# Editing a nanobody against UPF0235 protein JO225_15270

The target is UPF0235 protein JO225_15270, or possibly one domain of it: MTSRLEVLAKPGARAPGIIRRGDAVVVAVRERAVEGRANDALVRAVADWLGLAPSRVTLIRGESARRKLLMVDGIDEAELRARVAALREG

The starting nanobody, numbered sequentially rather than by an antibody scheme: QVQLVESGGGVVQPGRSLRLSCAASGSTSSIVLQGWYRQAPGKQRELVASIVSSNGKTNYADSVKGRFTISRDNSKNTMYLQMNSLKPEDTAVYYCYAILETDSDTWPPDLEQYWGQGTQVTVSS

Predicted starting complex, target first:
Amino acid sequence: MTSRLEVLAKPGARAPGIIRRGDAVVVAVRERAVEGRANDALVRAVADWLGLAPSRVTLIRGESARRKLLMVDGIDEAELRARVAALREG
Amino acid sequence: QVQLVESGGGVVQPGRSLRLSCAASGSTSSIVLQGWYRQAPGKQRELVASIVSSNGKTNYADSVKGRFTISRDNSKNTMYLQMNSLKPEDTAVYYCYAILETDSDTWPPDLEQYWGQGTQVTVSS
């Protein structure tokens, strides 16, 4: 099943990680926003967080924006919501 | 509102190739993601390959990387899956799918998922 996930990107971060800020998922990566490097790192980080192969996480909107929309294959929306709720608040 | 029609399935021997086509009609400009799933008997439907409309970025399941290639011909509103070096474990019904953005004035946008009827691929000696 394919579920949608909205994230906020934080490229070039000194401390990478995924945290929750209210209902928002913030994905910090060390890679700078150059030649898609930050986006590739973001997809890998989300896949690792969810225990999925990177091919199951697809960025479909927001390639050049901080606010990004991902499609996630293999986790339904209820489970995804639970995973988000379990993230550390930052 | 799109209609998706697959073609190109069949019975082939191991090591051979097939090319699947997925012709799309309707609101095709609203497609943001499209690709292929497959379902083998007794198994869950699995993602095979996808392509993002905005930038053409492709993704592949590990089991098909290096053997399968997804592509698009936007002038024909047709997506293809070139399947090389086919193996018996590739036997499945292959479905094309598309994700449409139906209201781009809101965030997050409304999304709808559409499926074809499927085409059988059988790899057998």
């Amino acid at each position: 099943m394919t579920s949608r996930l909205e994230v906020l990107a934080k490229p070039g971060a000194r401390a990478p990680g995924i945290i929750r800020r209210g209902d928002a998922v913030v994905v910090a990566v060390r890679e700078r926003a150059v030649e898609g490097r930050a986006n590739d790192a973001l997809v890998r980080a989300v896949a690792d967080w969810l225990g999925l192969a990177p091919s199951r996480v697809t960025l479909i909107r927001g390639e050049s924006a901080r606010r990004k929309l991902l499609m996630v294959d293999g986790i339904d929306e209820a489970e995804l919501r639970a995973r988000v709720a379990a993230l550390r608040e930052g | 509102q799109v209609q998706l029609v697959e073609s190109g399935g069949g019975v082939v021997q191991p090591g051979r190739s097939l090319r699947l086509s997925c012709a799309a009609s309707g609101s095709t400009s609203s497609i943001v993601l499209q690709g292929w799933y497959r379902q083998a008997p007794g198994k869950q439907r699995e993602l095979v390959a996808s392509i993002v409309s905005s930038n053409g970025k492709t993704n592949y399941a590990d089991s098909v990387k290096g053997r399968f290639t997804i592509s698009r011909d936007n002038s024909k509103n047709t997506m293809y899956l070139q399947m090389n070096s086919l193996k018996p474990e590739d036997t499945a019904v292959y479905y094309c799918y598309a994700i449409l953005e139906t209201d781009s004035d809101t965030w997050p946008p409304d999304l709808e998922q559409y499926w074809g009827q499927g085409t059988q691929v059988t790899v057998s000696s």

All structures and binding effects here are computed, not measured, and may be mistaken.

## 1. What do V32I and K57R do together?

In the binder, Val32 of CDR1 grazes the target's Ile60, and Lys57 of CDR2 forms a salt bridge with the target's Asp40. Enlarging both brings a large predicted loss. The model cannot place the variant reliably, so neither edit can be singled out.

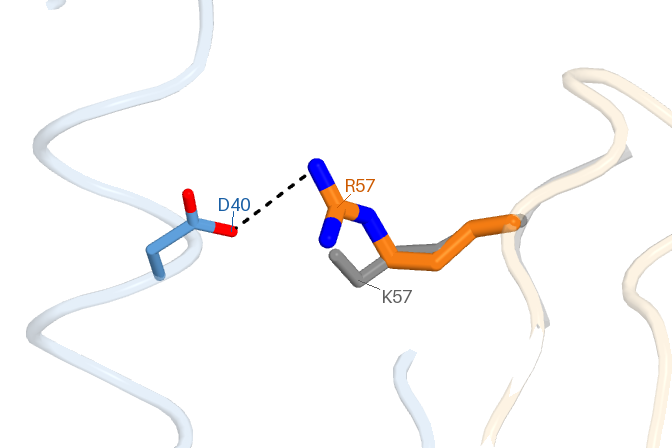
K57R beside the target's Asp40, with the old side chain gray, the new one orange and target residues blue. The close-ups each come from a single predicted structure, whose polar contacts are dashed; some don't hold up in repeat predictions, and the text doesn't count them.

## 2. What happens with L33I?

Leu33 in CDR1 rests against the target's Thr58, Ile60 and Met71. With isoleucine, the nanobody is far less likely to bind, by the model, and has no dependable pose. The two residues are equal in size, so branching nearer the backbone probably spoils the fit.

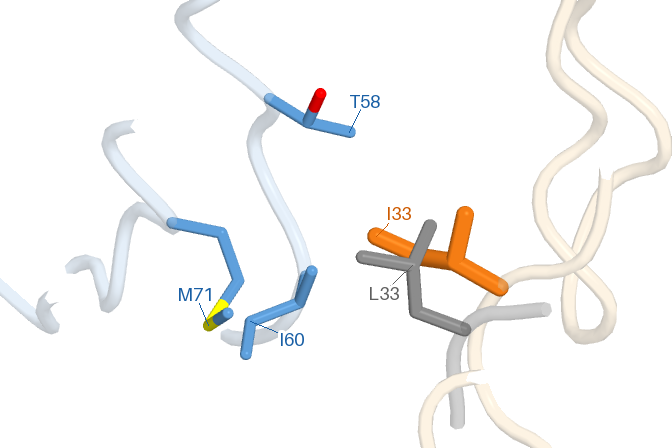
L33I with the target's Thr58, Ile60 and Met71.

## 3. How does N59S fare?

Asn59 in CDR2 lies against the target's helical Ser55. The edit gives a predicted gain and enters the working design. Serine keeps the same contact, perhaps fitting more easily because it is smaller.

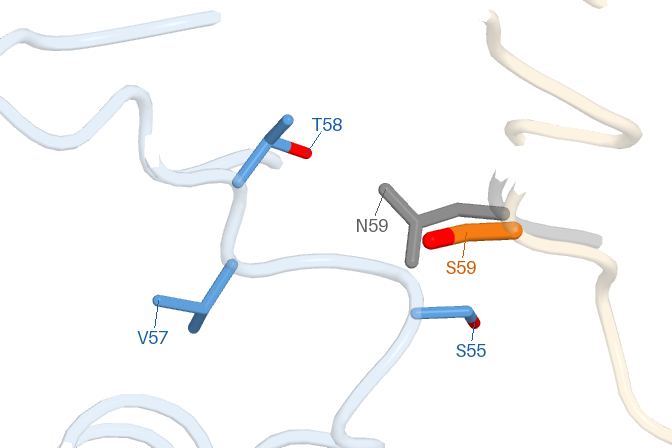
N59S with the target's Ser55, Val57 and Thr58.

## 4. What comes of N55L with E101D?

The binder's Asn55, in CDR2, hydrogen-bonds to the target's Glu63, while Glu101 in CDR3 forms a salt bridge with the target's Arg61. The pair is predicted to destabilize the complex.

Asp101 keeps the bridge, and the binder adds backbone hydrogen bonds to Arg61 through Asp103 and Thr106, plus closer contact between Val32 and the target's Ile60. Leu55, however, only brushes Glu63. Its lost hydrogen bond may outweigh those additions, though the edits are not separated.

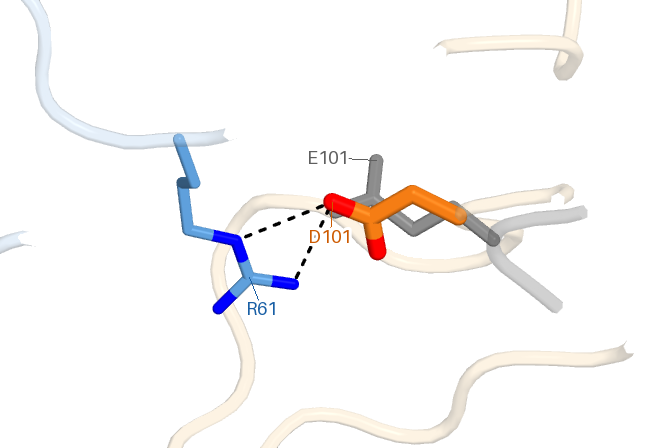
E101D beside the target's Arg61.

## 5. What about D103N with Q113M?

Both sit in CDR3, where Asp103 has no lasting target contact and Gln113 skims the target's Thr2. By the model, this variant is more likely to bind, and both edits are carried forward.

The new residues touch the target no more than the old ones, but the binder's Ile99 now meets the target's Met71. The loop may settle differently, through either edit or both.

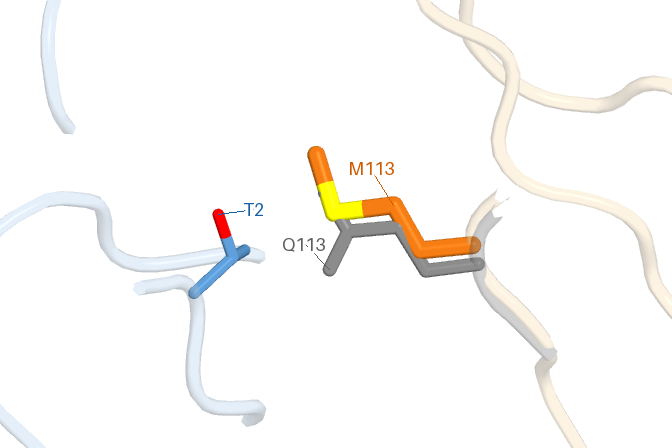
Q113M near the target's Thr2.

## 6. How do S59L and L111I play out?

The binder's Ser59 now lightly touches the target's Ser55, and Leu111 in CDR3 leans on the target's Met71. The result is a large predicted loss.

Leu59 reaches the target's Thr58, while Ile111 makes only faint contact with Arg4, Leu69 and Met71. Extra bulk at 59, looser packing at 111 or both could be responsible.

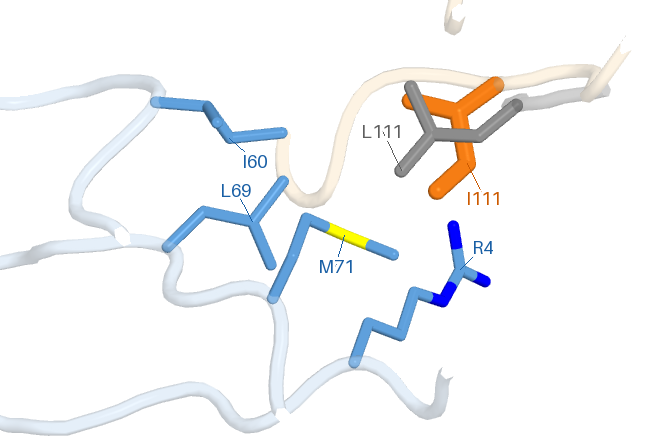
L111I with the target's Arg4, Ile60, Leu69 and Met71.

## 7. What does E101Q change?

This edit removes the charge from the binder's Glu101, which pairs with the target's Arg61. It is predicted to stabilize the complex and joins the working design.

Gln101 holds Arg61 by a hydrogen bond instead. A neutral amide may cost less to draw out of water, or ease repulsion within an acidic CDR3.

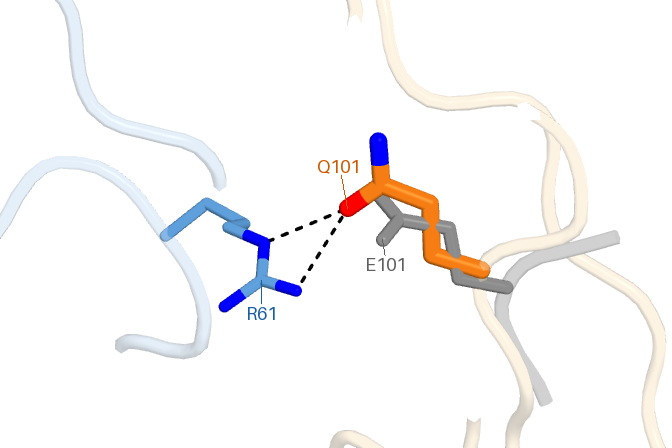
E101Q beside the target's Arg61.

## 8. What follows from P109H with L111D?

In CDR3, Pro109 contacts the target's Leu69 and makes a backbone hydrogen bond to Arg4. Leu111 now nestles against the target's Ile60, Leu69 and Met71. A large predicted loss follows, and no trustworthy pose emerges. Losing proline's rigidity could unsettle the loop, and aspartate is a poor chemical match for a hydrophobic patch.

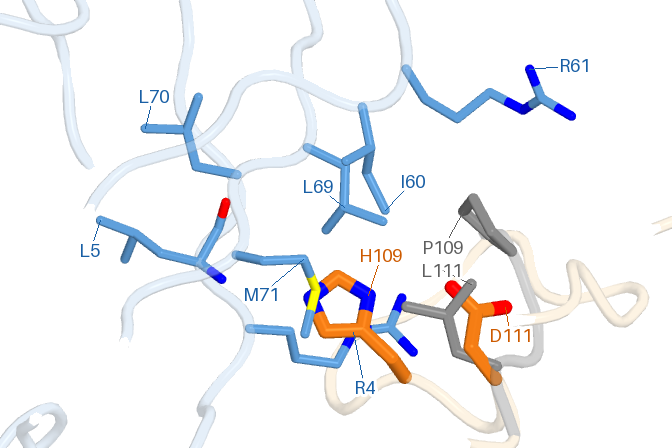
P109H and L111D laid onto the earlier design's pose, with target residues including Arg4, Ile60, Leu69 and Met71.

## 9. What is the effect of L111F?

Here the binder's Leu111, against the target's Ile60, Leu69 and Met71, becomes aromatic. Binding is far less likely, by the model, which finds no convincing arrangement. Hydrophobicity alone seems insufficient, and the rigid ring may not fit where leucine does.

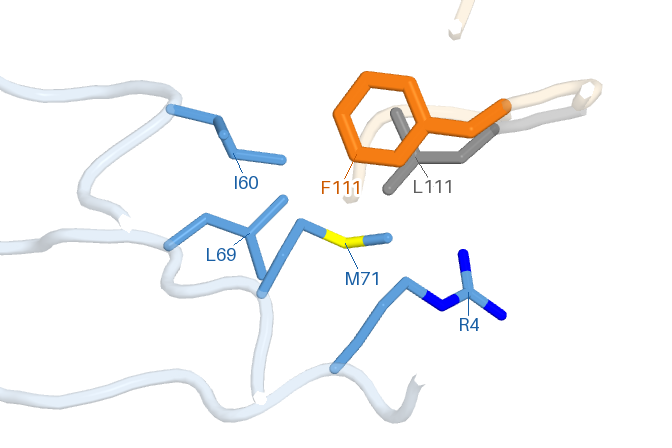
L111F with the target's Arg4, Ile60, Leu69 and Met71.

## 10. Where does S50I lead?

Ser50 in CDR2 just reaches the target's Thr58. Isoleucine is predicted to destabilize the complex greatly. With the resulting pose uncertain, crowding by the larger side chain is only a possible explanation.

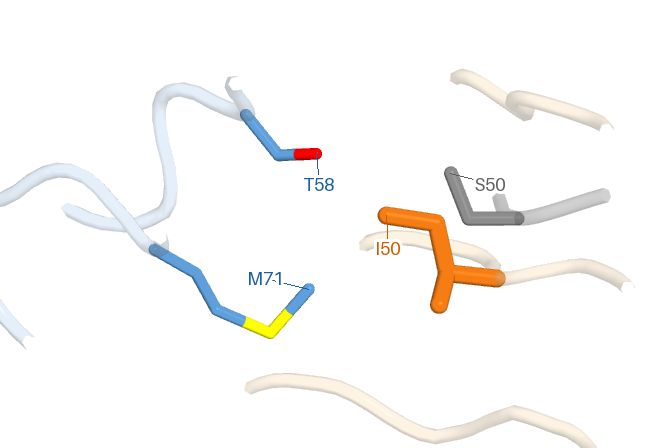
S50I with the target's Thr58 and Met71.

## 11. How does S59T compare?

This edit adds a methyl group to the binder's Ser59, which grazes the target's Ser55. The model predicts a loss. Thr59 sits more firmly against Ser55, so the contacts do not explain the result, though it fits a preference for a small residue here.

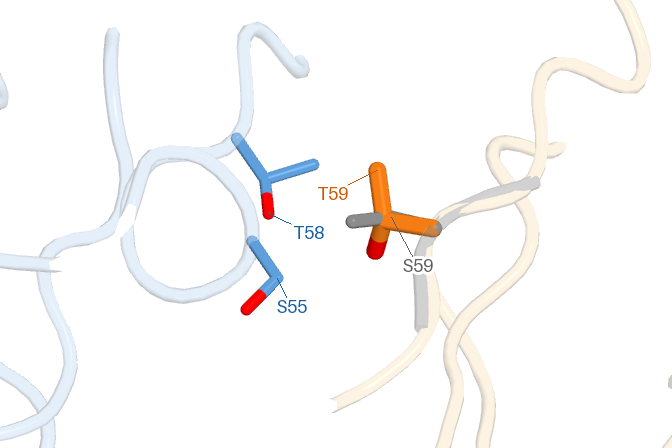
S59T with the target's Ser55 and Thr58.

## 12. What do L33V and S59D do together?

The binder's Leu33 covers the target's Thr58, Ile60 and Met71, and its Ser59 skims the target's Ser55. The pair produces a large predicted loss and cannot be positioned with confidence. Valine shares isoleucine's early branch and has less reach, while aspartate adds bulk and charge at 59. Either could hurt.

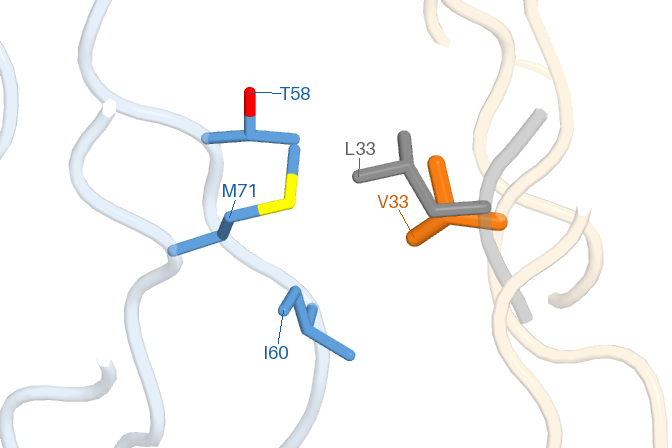
L33V with the target's Thr58, Ile60 and Met71.

## 13. What happens with D105A and L111M?

Asp105 in CDR3 forms a salt bridge with the target's Arg61, and the binder's Leu111 spans the target's Ile60, Leu69 and Met71. This variant is much less likely to bind, by the model.

Ala105 makes no sustained contact, and Met111 retains only Ile60. Both the missing bridge and the reduced hydrophobic contact probably matter, in unknown proportion.

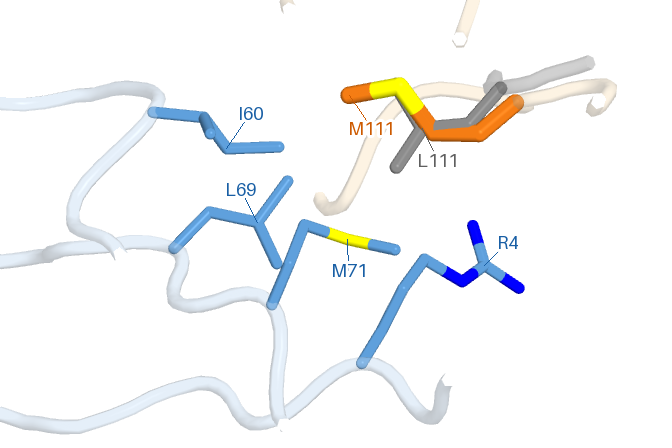
L111M with the target's Arg4, Ile60, Leu69 and Met71.

## 14. What does L33G do?

This edit removes the binder side chain lying across the target's Thr58, Ile60 and Met71. The predicted loss is large, with no reliable pose. Glycine presumably leaves that surface uncovered and may also loosen the binder's backbone.

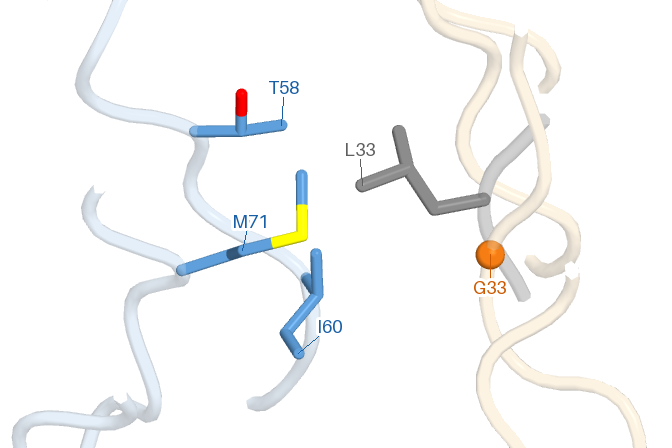
L33G with the target's Thr58, Ile60 and Met71.

## 15. What comes of S59N with N103D?

Both edits restore starting residues. The binder's Ser59 brushes the target's Ser55, and its Asn103 has no persistent partner. Together they are predicted to destabilize the complex substantially.

Asn59 grazes Ser55 and Thr58, and Asp103 still lacks a partner. The binder's Leu111 and Met113 even gain contact with the target's Arg4 and Thr2, respectively, so contacts leave the loss unexplained. It agrees with serine's earlier advantage at 59, but does not isolate position 103.

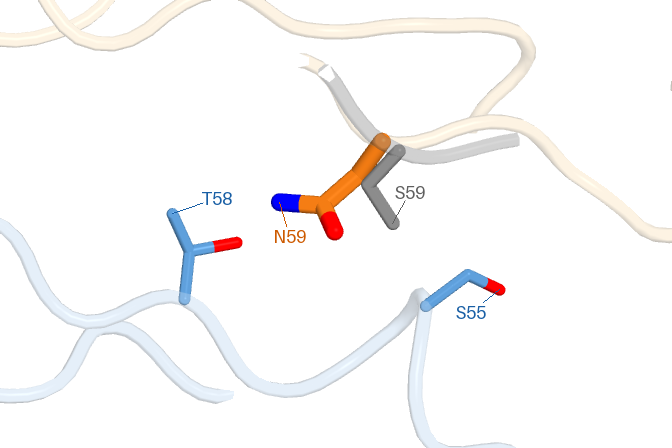
S59N with the target's Ser55 and Thr58.

## 16. How does I99Y fare?

Ile99 in CDR3 rests on the target's Met71. Tyrosine makes binding less likely, by the model. It keeps Met71 and reaches the target's Thr2, but the binder's Leu33 loses touch with the target's Thr58. The ring may shift the neighboring packing.

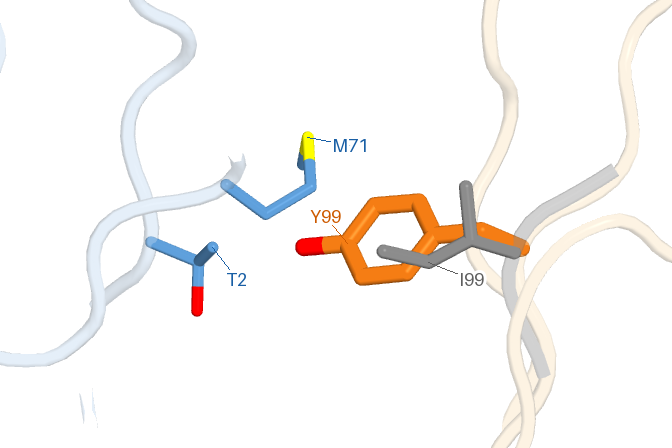
I99Y with the target's Thr2 and Met71.

## 17. What about N55T with Q101E?

The binder's Asn55 by now only skims the target's Glu63, while its Gln101 hydrogen-bonds to the target's Arg61. The outcome is a predicted loss.

Thr55 lies closer against Glu63, Glu101 regains its salt bridge, and the binder's Pro109 also meets Arg61. These contacts do not account for the loss, which matches the earlier preference for neutral glutamine, although N55T may contribute.

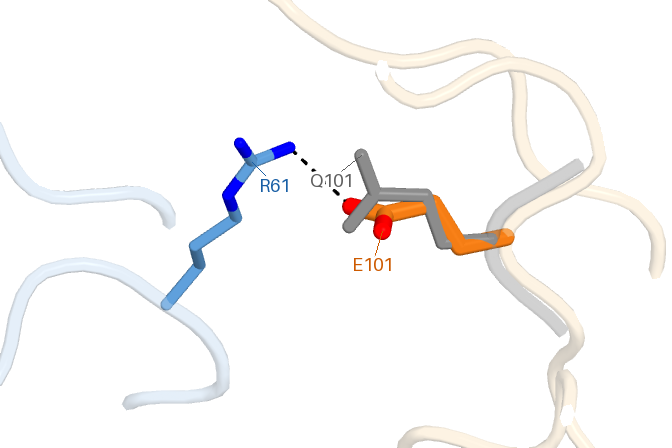
Q101E beside the target's Arg61.

## 18. What follows from L33F with D105Y?

Aromatic rings replace the binder's Leu33, on the target's Thr58, Ile60 and Met71, and its Asp105, paired with the target's Arg61. The model predicts a large loss.

Phe33 keeps leucine's partners, but Tyr105 finds no stable contact. The binder's Pro109 loses its backbone hydrogen bond to the target's Arg4, and Leu111 trades Met71 for Arg4. The broken salt bridge or either ring's bulk may displace CDR3.

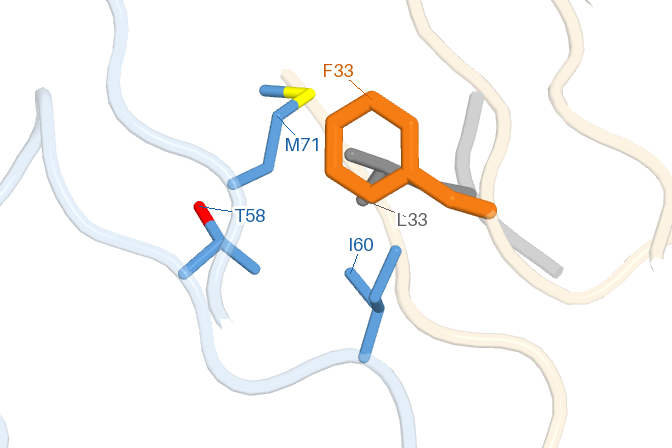
L33F with the target's Thr58, Ile60 and Met71.

## 19. What is the effect of I99F?

The binder's Ile99, against the target's Met71, becomes a ring without tyrosine's hydroxyl. This edit is predicted to destabilize the complex. Like tyrosine, Phe99 touches both Thr2 and Met71 on the target, suggesting that the ring itself suits this spot less well than isoleucine.

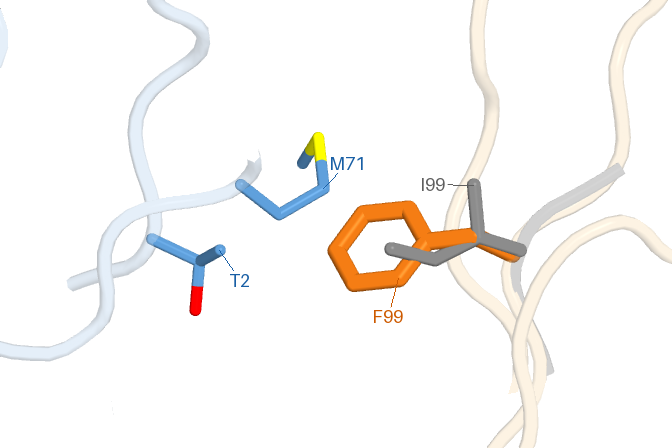
I99F with the target's Thr2 and Met71.

## Which design comes out best?

The working design from trial 7 carries N59S, E101Q, D103N and Q113M. By the model, it is far more likely to bind than the starting nanobody, and its interface is predicted with confidence.

Its sequence: QVQLVESGGGVVQPGRSLRLSCAASGSTSSIVLQGWYRQAPGKQRELVASIVSSNGKTSYADSVKGRFTISRDNSKNTMYLQMNSLKPEDTAVYYCYAILQTNSDTWPPDLEMYWGQGTQVTVSS

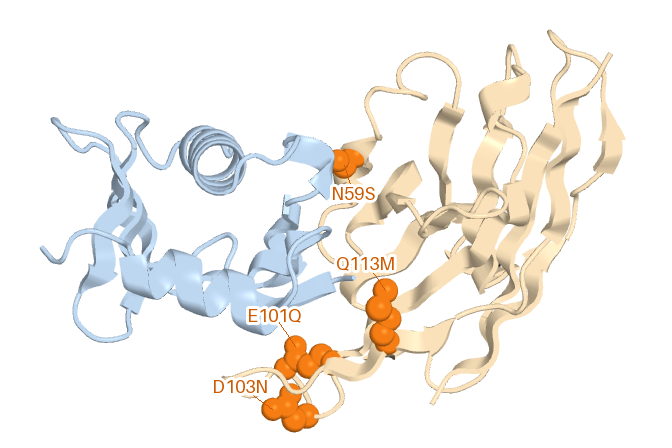
The final complex, with the target pale blue, the binder pale orange and side chains that differ from the start as orange spheres.

## What does this target want from a binder?

The predictions favor aliphatic side chains over the target's strand residues Thr58, Ile60, Leu69 and Met71, supplied by the binder's Leu33, Ile99 and Leu111. Shape appears crucial: every variant replacing either leucine brings a large predicted loss, though only L33I, L33G and L111F are tested alone.

At the target's Arg61, the favored arrangement is a neutral hydrogen-bonding Gln101 alongside a charged Asp105, whose role is probed only in paired edits. Small serines are preferred at binder positions 50 and 59, near the target's Thr58 and Ser55.

Other modelled contacts are worth preserving, though not individually tested. The binder's Trp107 hydrogen-bonds to Glu6 and lies against Arg61, Arg67, Lys68 and Leu69, while Pro109 meets Arg4 and Leu69. In the framework, Tyr37 hydrogen-bonds to Thr2 and Asp73, and Leu47 also touches Asp73. In CDR2, Ser54 hydrogen-bonds to Glu63 and Lys57 pairs with Asp40.

The predictions argue against aromatic rings at binder positions 99 and 111, reshaping Leu33, adding bulk at 50 or 59, and treating an extra contact or salt bridge as an automatic gain.